# Mutating an antibody against a class III-fold aminotransferase

An aspartate sits on a loop of the target, an aminotransferase class III-fold pyridoxal phosphate-dependent enzyme from an Actinomycetes bacterium. The starting antibody Fv meets that aspartate with heavy CDR-H1, while its light chain rests mainly against target helices. All structures and binding effects here are computed, not measured.

Target: MANLKLMDANDTVGNAAHLGDVLGQRLAPLESHQGVVEVRRLGTMTGIEVSPVDGLERTGFEICQIMKNNGVLTRPLGDVVVLMPPLAMNDTDLNTVVDVCISAIDQVTG

Starting design: VH: QVQLQQSDAELVKPGASVKISCKASGYTLRRSIMHWAKQKPEQGLEWIGYINLDNGETKYNEKFKGKATLTADKSSSTAYMQLNSLTSEDSAVYFCKRNPIDHWGQGTTLTVSS VL: DIQMTQSPASLSVSVGETVTITCRASENIGINLAWYQQKQGKSPQLLVYAVNNLLDGVPSRFSGSGSGTQYSLKINSLQSEDFGSYYCQHKENNIATFGGGTRLEIK

Backbone model:
């Protein structure tokens, strides 16, 4: 029984590494987006710093509100959008998170 | 609050060119993308293109390449649209607009009288 | 080239009714969909952006919904100030396409 529990944990670790790879590939174009200052990532933990937008006091909050209204819960740190997908997330849900995130940033900062 | 003031209505002859201005005013205009749209009477809106007021980068709807030229003067926060080789099909109201904080100019009516 | 097909083209309704305007995209546009209101002789005004985010000051009787290629703007309990034209817009990477519009007229 210990080997089955370890195998389940290793599937989660392998999936987290896979999610990190997908995040790296999908978020790379944001580094050249005119509304993005920086993309920092460690594994699946991601911070996307955005440029302030005229007339918005907290640009990160607006982005995260759009994401929330479209099914993606995250929290800003000032003008940094933070993504922390669950380690067991499947590719379909991860792609939805990334699509919503990229689109929200583009809709606010574009 | 950001405001967009467009130049006055124009009456021009076919074949001429016209330059419509859109002056932005407000507290901060960093990284402003200025969009332009066309609306003919009893018709819908058409997107023309955008210009980045900070660095001058432009992109055009393919339909308007060669018809419209977008420029900007960063020091005066003014965007310009030049329309060339005017025909009656260019008679419309033209709007400037900023990105998602909803700021539209009042519109500039262009009449091309043949 | 993304095309936006908006329906109906016009609608004649009474105050207090519920109205739904639809917009179909030629391909999946995700959350990159906005709704504008334009009253006669005025500039368009943003109502809803990113499908379902109401601009500050827009009454809660307006709501947006949809995903993929099909999107809707719903107006519950229509008020007299709601008459005018409505446009959907796809905007992505600062490239935009408008729907053909819906004229909402008082019956």
């Amino acid at each position: 029984m210990a080997n089955l529990k370890l195998m389940d944990a290793n599937d989660t670790v392998g999936n987290a590494a896979h999610l990190g790879d997908v995040l790296g590939q999908r978020l790379a174009p944001l580094e050249s987006h005119q509304g993005v200052v920086e993309v920092r990532r460690l594994g699946t933990m991601t911070g996307i710093e955005v440029s302030p937008v005229d007339g918005l006091e907290r640009t990160g909050f607006e982005i995260c509100q759009i994401m929330k209204n479209n099914g993606v819960l995250t929290r800003p740190l000032g003008d940094v959008v933070v993504l922390m997908p669950p380690l067991a997330m499947n590719d379909t849900d991860l792609n939805t998170v990334v699509d919503v995130c990229i689109s929200a940033i583009d809709q606010v900062t574009g | 609050q950001v405001q967009l003031q467009q130049s006055d209505a124009e009456l021009v002859k076919p074949g001429a060119s016209v330059k419509i201005s859109c002056k932005a005013s407000g507290y901060t205009l960093r990284r402003s993308i200025m969009h332009w749209a066309k609306q003919k009477p009893e018709q819908g809106l058409e997107w023309i293109g955008y210009i980045n007021l900070d660095n001058g980068e432009t992109k055009y709807n393919e339909k308007f390449k060669g018809k419209a030229t977008l420029t900007a003067d960063k020091s005066s926060s003014t965007a310009y649209m030049q329309l060339n080789s005017l025909t009656s099909e260019d008679s419309a109201v033209y709007f400037c607009k900023r990105n998602p904080i909803d700021h539209w100019g009042q519109g500039t009516t262009l009449t091309v009288s043949s | 080239d993304i095309q936006m097909t908006q329906s109906p083209a016009s609608l004649s309704v009474s105050v207090g009714e519920t109205v739904t305007i639809t917009c179909r995209a030629s391909e999946n546009i995700g959350i990159n969909l906005a709704w504008y209101q334009q009253k006669q002789g005025k500039s368009p005004q943003l109502l809803v952006y990113a499908v379902n985010n109401l601009l500050d000051g827009v009454p809660s009787r307006f709501s947006g919904s949809g995903s993929g290629t099909q999107y809707s703007l719903k107006i519950n309990s229509l008020q007299s100030e709601d008459f005018g034209s409505y446009y959907c817009q796809h905007k992505e990477n600062n490239i935009a396409t408008f729907g053909g519009g819906t004229r909402l007229e008082i019956k």

Numbering runs sequentially along each chain, without an antibody scheme. Binder residues are marked heavy or light; all others belong to the target. Each design is made from, and compared with, the incumbent, the best so far.

## Heavy Arg31Asn/light Ile31Tyr

Is predicted binding increased, decreased or unchanged by this pair? Greatly decreased. In the incumbent, heavy Arg31 hydrogen-bonds to the backbone of Gln34 and Thr109, and light Ile31 lies against Asn70, Ser103 and Ala104. Tyrosine may be too bulky there, but the design has no reliable docking arrangement to inspect.

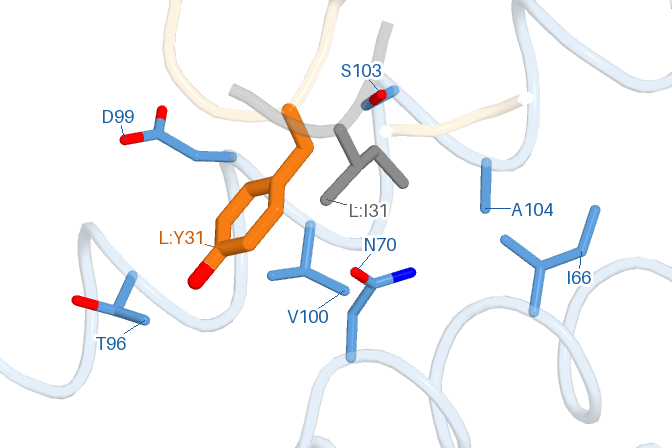
Light Ile31Tyr (old side chain gray, new orange) is shown with target Asn70, Ser103 and Ala104 (blue). The close-ups each come from a single predicted structure, whose polar contacts are dashed; a bond that most other predictions lack is treated as absent in the text.

## Heavy Leu29Ile/Arg31Asn

Do these CDR-H1 mutations raise, lower or preserve modelled binding? They roughly preserve it, so the incumbent stays. Heavy position 29 trades a backbone hydrogen bond to Asp54 for packing against Val53 and Asp54, while heavy Asn31 finds no lasting partner. The arginine's bonds seem dispensable here, unless the new packing compensates.

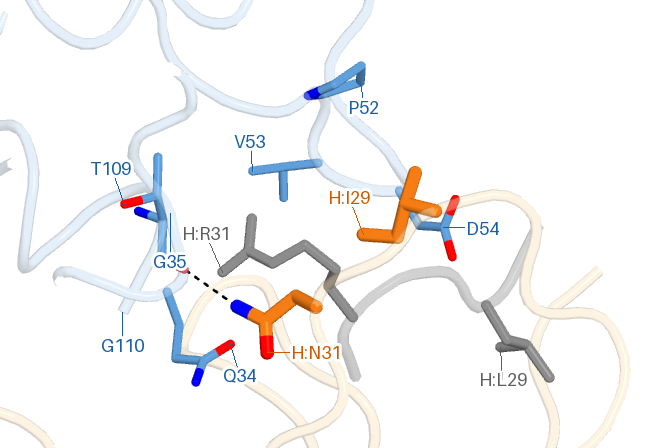
Heavy Leu29Ile/Arg31Asn is shown with target Gln34, Val53, Asp54 and Thr109.

## Light Asn32Phe

Does this design lose predicted affinity? Yes, a great deal. In CDR-L1, light Asn32 hydrogen-bonds to Ser103 and Gln107, whereas phenylalanine only leans on Ile102 and Ser103. Neighbouring light Ile31 also loses Asn70 and Ala104. This helix face appears to prefer a small polar partner.

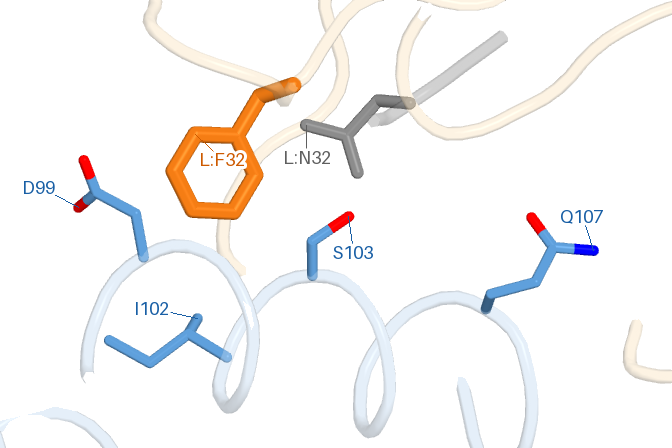
Light Asn32Phe is shown with target Ile102, Ser103 and Gln107.

## Heavy Asp102Tyr

How does this mutation change computed affinity? It probably lowers it. The CDR-H3 aspartate has no stable contact, while tyrosine touches Asp54 and bonds to its backbone. However, heavy Arg31, light Asn32 and light Asn52 lose bonds to Thr109, Ser103 and Asn70 respectively, which may outweigh the gain.

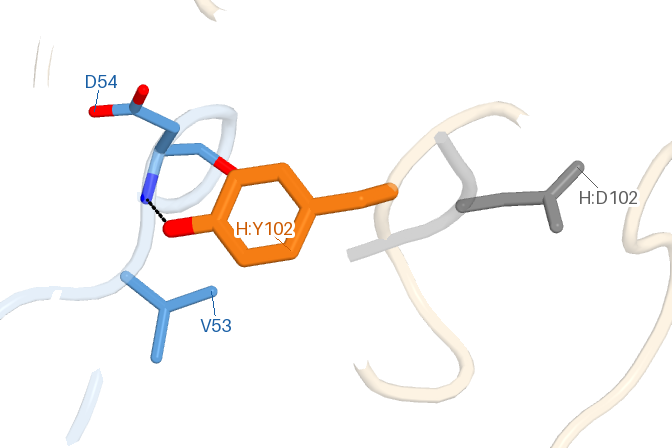
Heavy Asp102Tyr is shown with target Val53 and Asp54, the old binder overlaid on the new pose.

## Heavy Arg30Lys/Arg31Leu/light Ile31Val

Is expected binding increased, decreased or unchanged here? Sharply decreased, with no credible pose. The mutations alter heavy Arg30 beside Pro52, remove the hydrogen-bonding group of heavy Arg31 and shorten light Ile31 against Ser103. Their effects cannot be separated.

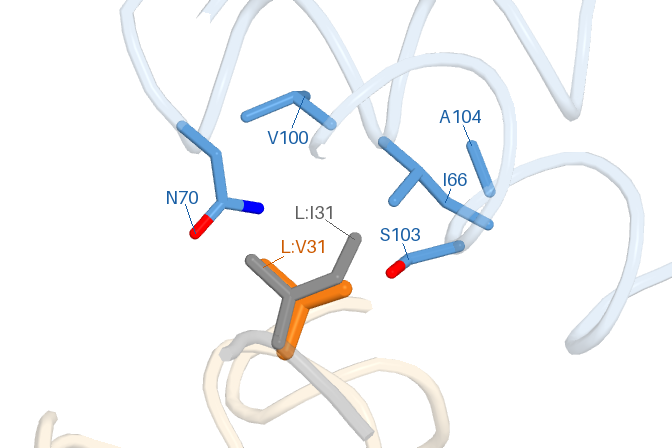
Light Ile31Val is shown with target Asn70, Ser103 and Ala104.

## Heavy Ile33Trp/Asn52Asp/light Asn53Asp

Does this combination raise, lower or preserve predicted binding? It lowers it severely, leaving the binder's placement uncertain. In the incumbent, heavy Ile33 grazes Gln34, heavy Asn52 bonds to it, and light Asn53 bonds to Asn69. Aspartates add negative charge and lack the amide's hydrogen-bond donor, while tryptophan adds bulk; any could be responsible.

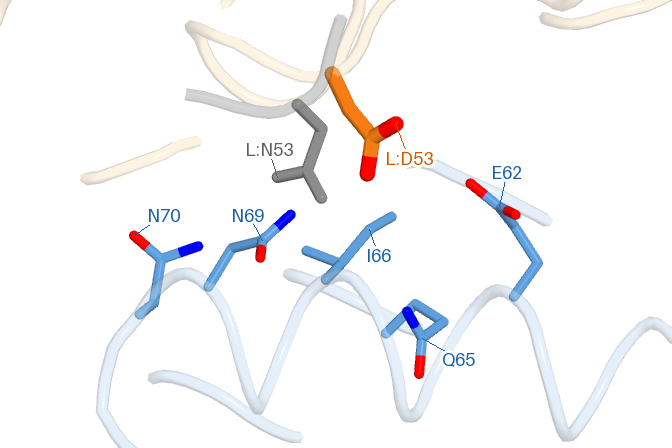
Light Asn53Asp is shown with target Glu62, Ile66 and Asn69.

## Heavy Pro100Leu/light Asn94Gly

Does this pair lose modelled affinity? Yes. Heavy Pro100 rests on Gln107 and Val108, but leucine finds no regular contact. Light Asn94 bonds to the Gly110 backbone, but glycine merely brushes Asp106. Both mutations may also loosen their CDR3 loops.

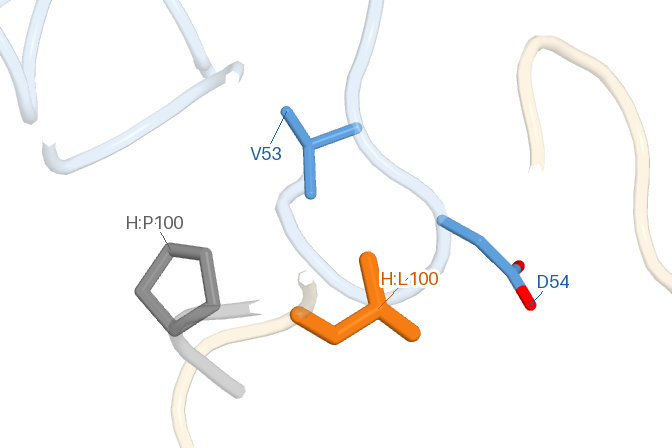
Heavy Pro100Leu is shown with target Val53 and Asp54, the old binder overlaid on the new pose.

## Light Lys91Asn/Asn93Met

How do these CDR-L3 mutations change predicted affinity? They probably raise it, and both enter the incumbent. The loop's backbone keeps its bonds to Gln107 and Asp106, while light Met93 adds packing against His33 and Asp106. Methionine's flexible, nonpolar reach plausibly helps, though light Lys91Asn also removes a charge.

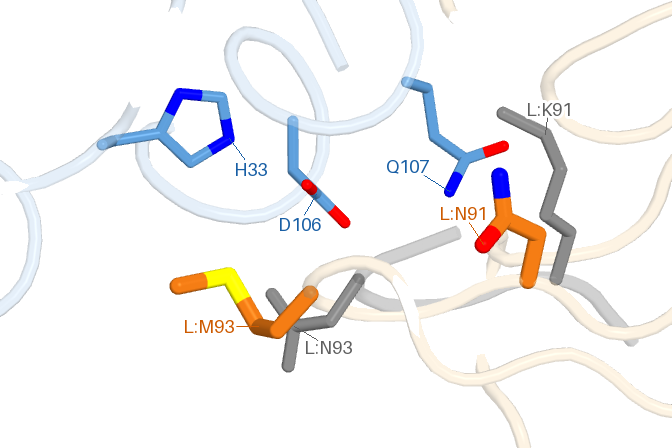
Light Lys91Asn/Asn93Met is shown with target His33, Asp106 and Gln107.

## Light Glu92Thr

Is computed binding increased, decreased or unchanged by threonine here? Essentially unchanged, so it is not kept. Light Glu92 hardly reaches Asp106, whereas threonine hydrogen-bonds to it. The contacts do not explain why this brings no benefit.

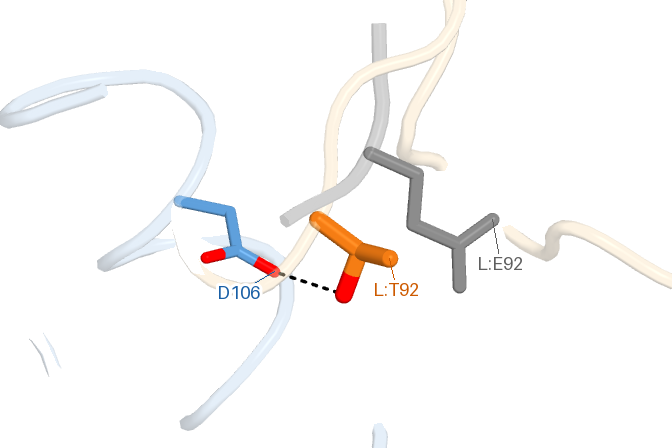
Light Glu92Thr is shown with target Asp106.

## Heavy Arg30Lys/light Met93Asn/Ile95Leu

Do these mutations raise, lower or preserve expected binding? They lower it greatly. Heavy Arg30 now bonds to the Val36 backbone, a link lysine fails to keep. Light Asn93 retains the backbone bond to Asp106 but lacks methionine's packing, and light position 95 stays unengaged. The lost bond and packing are the likelier causes.

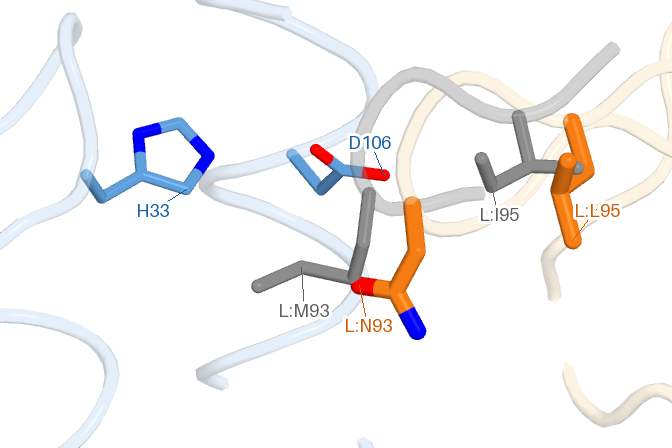
Light Met93Asn/Ile95Leu is shown with target His33 and Asp106.

## Heavy Pro100Ala/Ile101Met/light Ile31Glu

Does this design lose predicted affinity? Yes, heavily, and no convincing complex emerges. In the incumbent, heavy Pro100 touches Gly110, heavy Ile101 meets Val53 and Leu56, and light Ile31 covers Ser103 and Gln107. Partly burying glutamate could be costly, as could losing proline's rigidity.

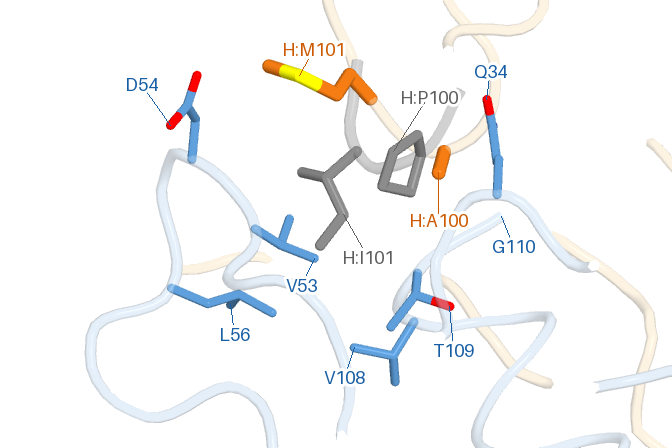
Heavy Pro100Ala/Ile101Met is overlaid on the earlier pose with target Val53, Leu56 and Gly110.

## Heavy Arg31Asn/light Glu92Ser/Met93Asn

How does this set change modelled affinity? It probably lowers it steeply, and the pose is unresolved. It removes heavy Arg31, now bonded to Ser51 and the Pro52 backbone, along with the marginal light Glu92 and light Met93's packing on His33. Losing methionine again accompanies a large drop, although never as a lone mutation.

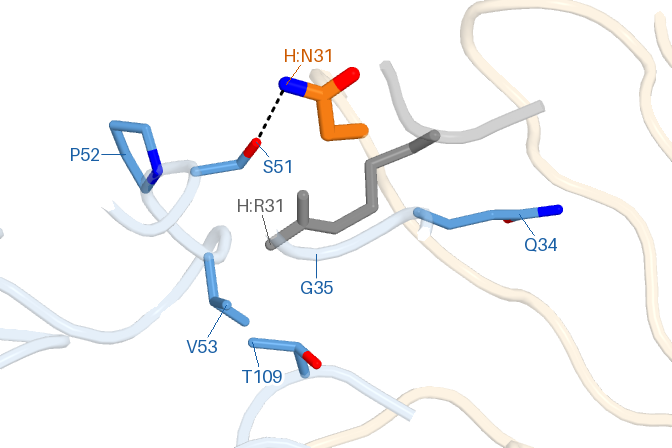
Heavy Arg31Asn is shown with target Gln34, Ser51 and Pro52.

## Heavy Leu29Ser

Is predicted binding increased, decreased or unchanged by this mutation? Increased, and the design becomes the incumbent. Heavy Leu29 has no persistent contact by this stage. Serine bonds to the Pro52 backbone and, through its own backbone, to Asp54, which heavy Tyr27 and heavy Thr28 also engage. A small polar residue seems to let CDR-H1 settle against this loop.

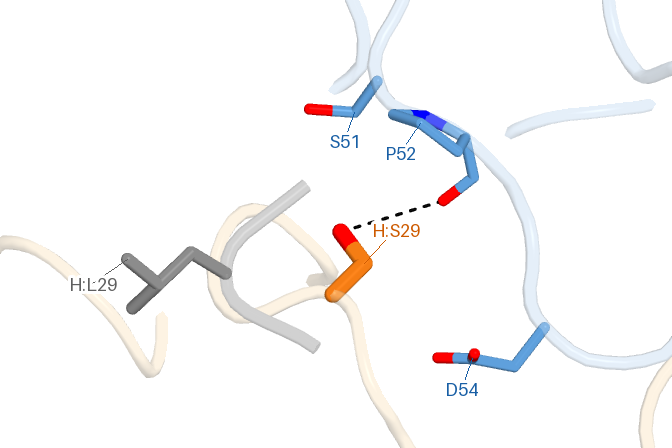
Heavy Leu29Ser is shown with target Ser51, Pro52 and Asp54, the old binder overlaid on the new pose.

## Heavy Ser29Leu/Ile33Val/light Asn32Leu

Does this combination raise, lower or preserve computed binding? It lowers it drastically, with no dependable pose. It undoes the serine, trims heavy Ile33 against Gln34 and removes the light Asn32 amide, now bonded to Ser103 and Asp106. Earlier single mutations suggest that both polar losses matter.

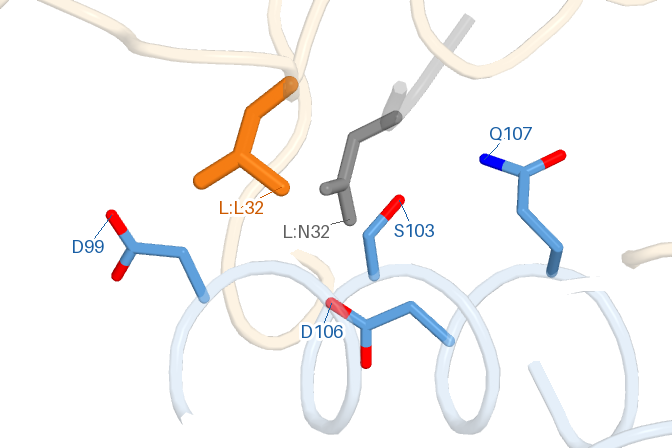
Light Asn32Leu is shown with target Ser103, Asp106 and Gln107.

## Heavy Asn99Ala

Does this design lose expected affinity? No, it is about preserved, and the incumbent stands. In CDR-H3, heavy Asn99 touches Val53 and Thr109, while alanine keeps only Thr109. The amide appears to contribute little in this setting.

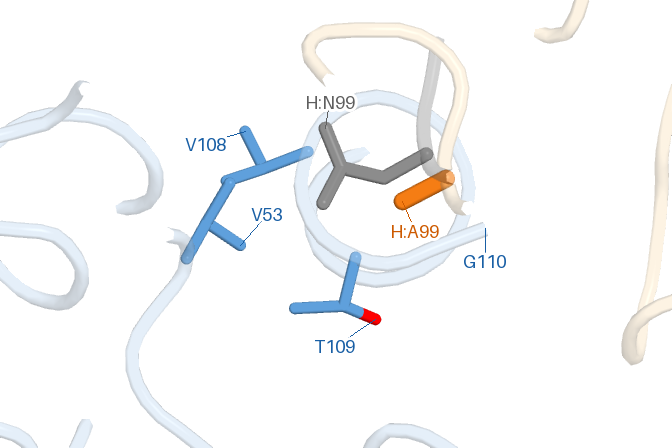
Heavy Asn99Ala is shown with target Val53 and Thr109.

## Heavy Ile33Phe/Ile101Ser/light Glu92Tyr

How do these mutations change predicted affinity? They probably raise it, and all are carried forward. Heavy Phe33 still lies against Gln34, heavy Ser101 gives up isoleucine's packing on Leu56 and Val108, and light Tyr92 reaches Ile102. Heavy Arg30 also gains contacts with Val37, Ser51 and Pro52. Aromatic packing or a reseated CDR-H1 may help, but no mutation can be credited alone.

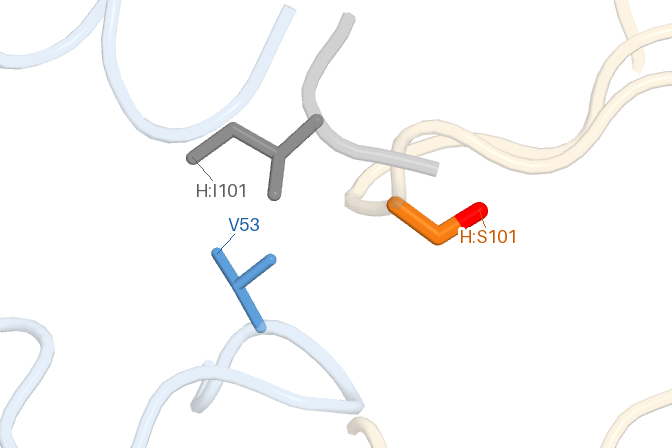
Heavy Ile101Ser is shown with target Val53, the old binder overlaid on the new pose.

## Light Asn94His

Is modelled binding increased, decreased or unchanged by histidine here? Greatly decreased. Light Asn94 bonds to the backbone of Ser32 and Gln34. Histidine still touches His33 but bonds to the Gly110 backbone instead, and heavy Arg30 loses its salt bridge to Glu49. The compact amide apparently fits this stretch of backbone better than a ring.

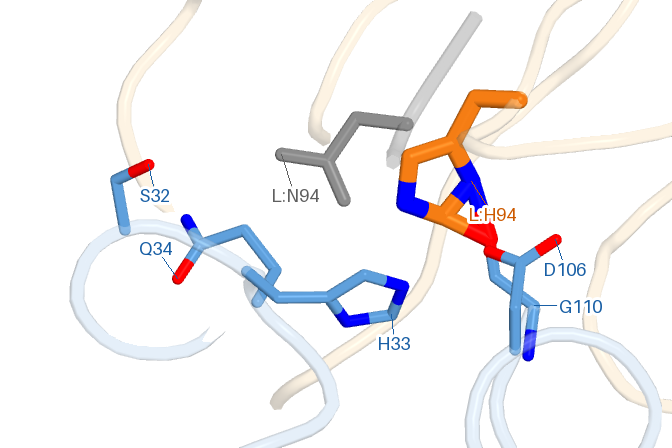
Light Asn94His is shown with target Ser32, His33, Gln34 and Gly110.

## What does this target want from a binder?

The best design carries heavy Leu29Ser/Ile33Phe/Ile101Ser and light Lys91Asn/Glu92Tyr/Asn93Met. It is predicted to bind far better than the start, with a confidently modelled interface.

Final design: VH: QVQLQQSDAELVKPGASVKISCKASGYTSRRSFMHWAKQKPEQGLEWIGYINLDNGETKYNEKFKGKATLTADKSSSTAYMQLNSLTSEDSAVYFCKRNPSDHWGQGTTLTVSS VL: DIQMTQSPASLSVSVGETVTITCRASENIGINLAWYQQKQGKSPQLLVYAVNNLLDGVPSRFSGSGSGTQYSLKINSLQSEDFGSYYCQHNYMNIATFGGGTRLEIK

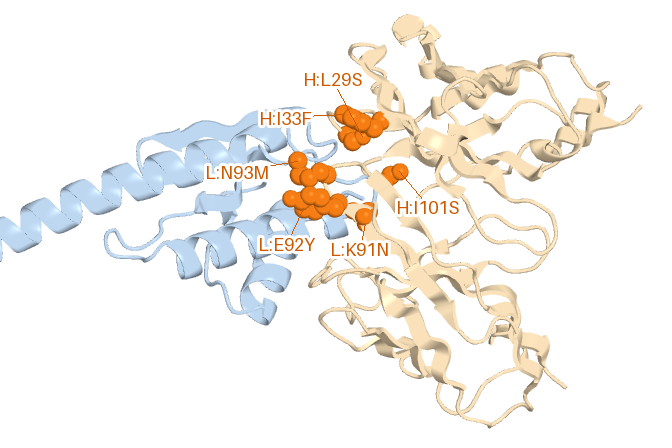
The final complex shows the target in pale blue and the binder in pale orange, with mutated side chains as orange spheres.

On the heavy chain, the predictions favor a CDR-H1 fitted around target Asp54, with a small polar serine at heavy position 29 and a supporting salt bridge from heavy Arg98. Long, positively charged heavy Arg30 reaches Glu49, while heavy Arg31 and heavy Phe33 lie against Gln34.

On the light chain, they favor compact amides: light Asn32 for Ser103 and Asp106, and light Asn94 for the backbone around His33. Nonpolar and aromatic packing accompanies these, with light Ile31 on Asn70 and Ser103, light Tyr49 on Ile66, light Tyr92 on Ile102, and light Met93 on Pro29, Leu30 and His33, though the individual contributions are not isolated.

The predictions disfavor rings in place of either amide. Every design replacing light Ile31, light Met93, heavy Arg30 or heavy Pro100 also fares worse, always alongside other mutations. An added hydrogen bond does not by itself improve predicted binding, especially when established ones are lost elsewhere.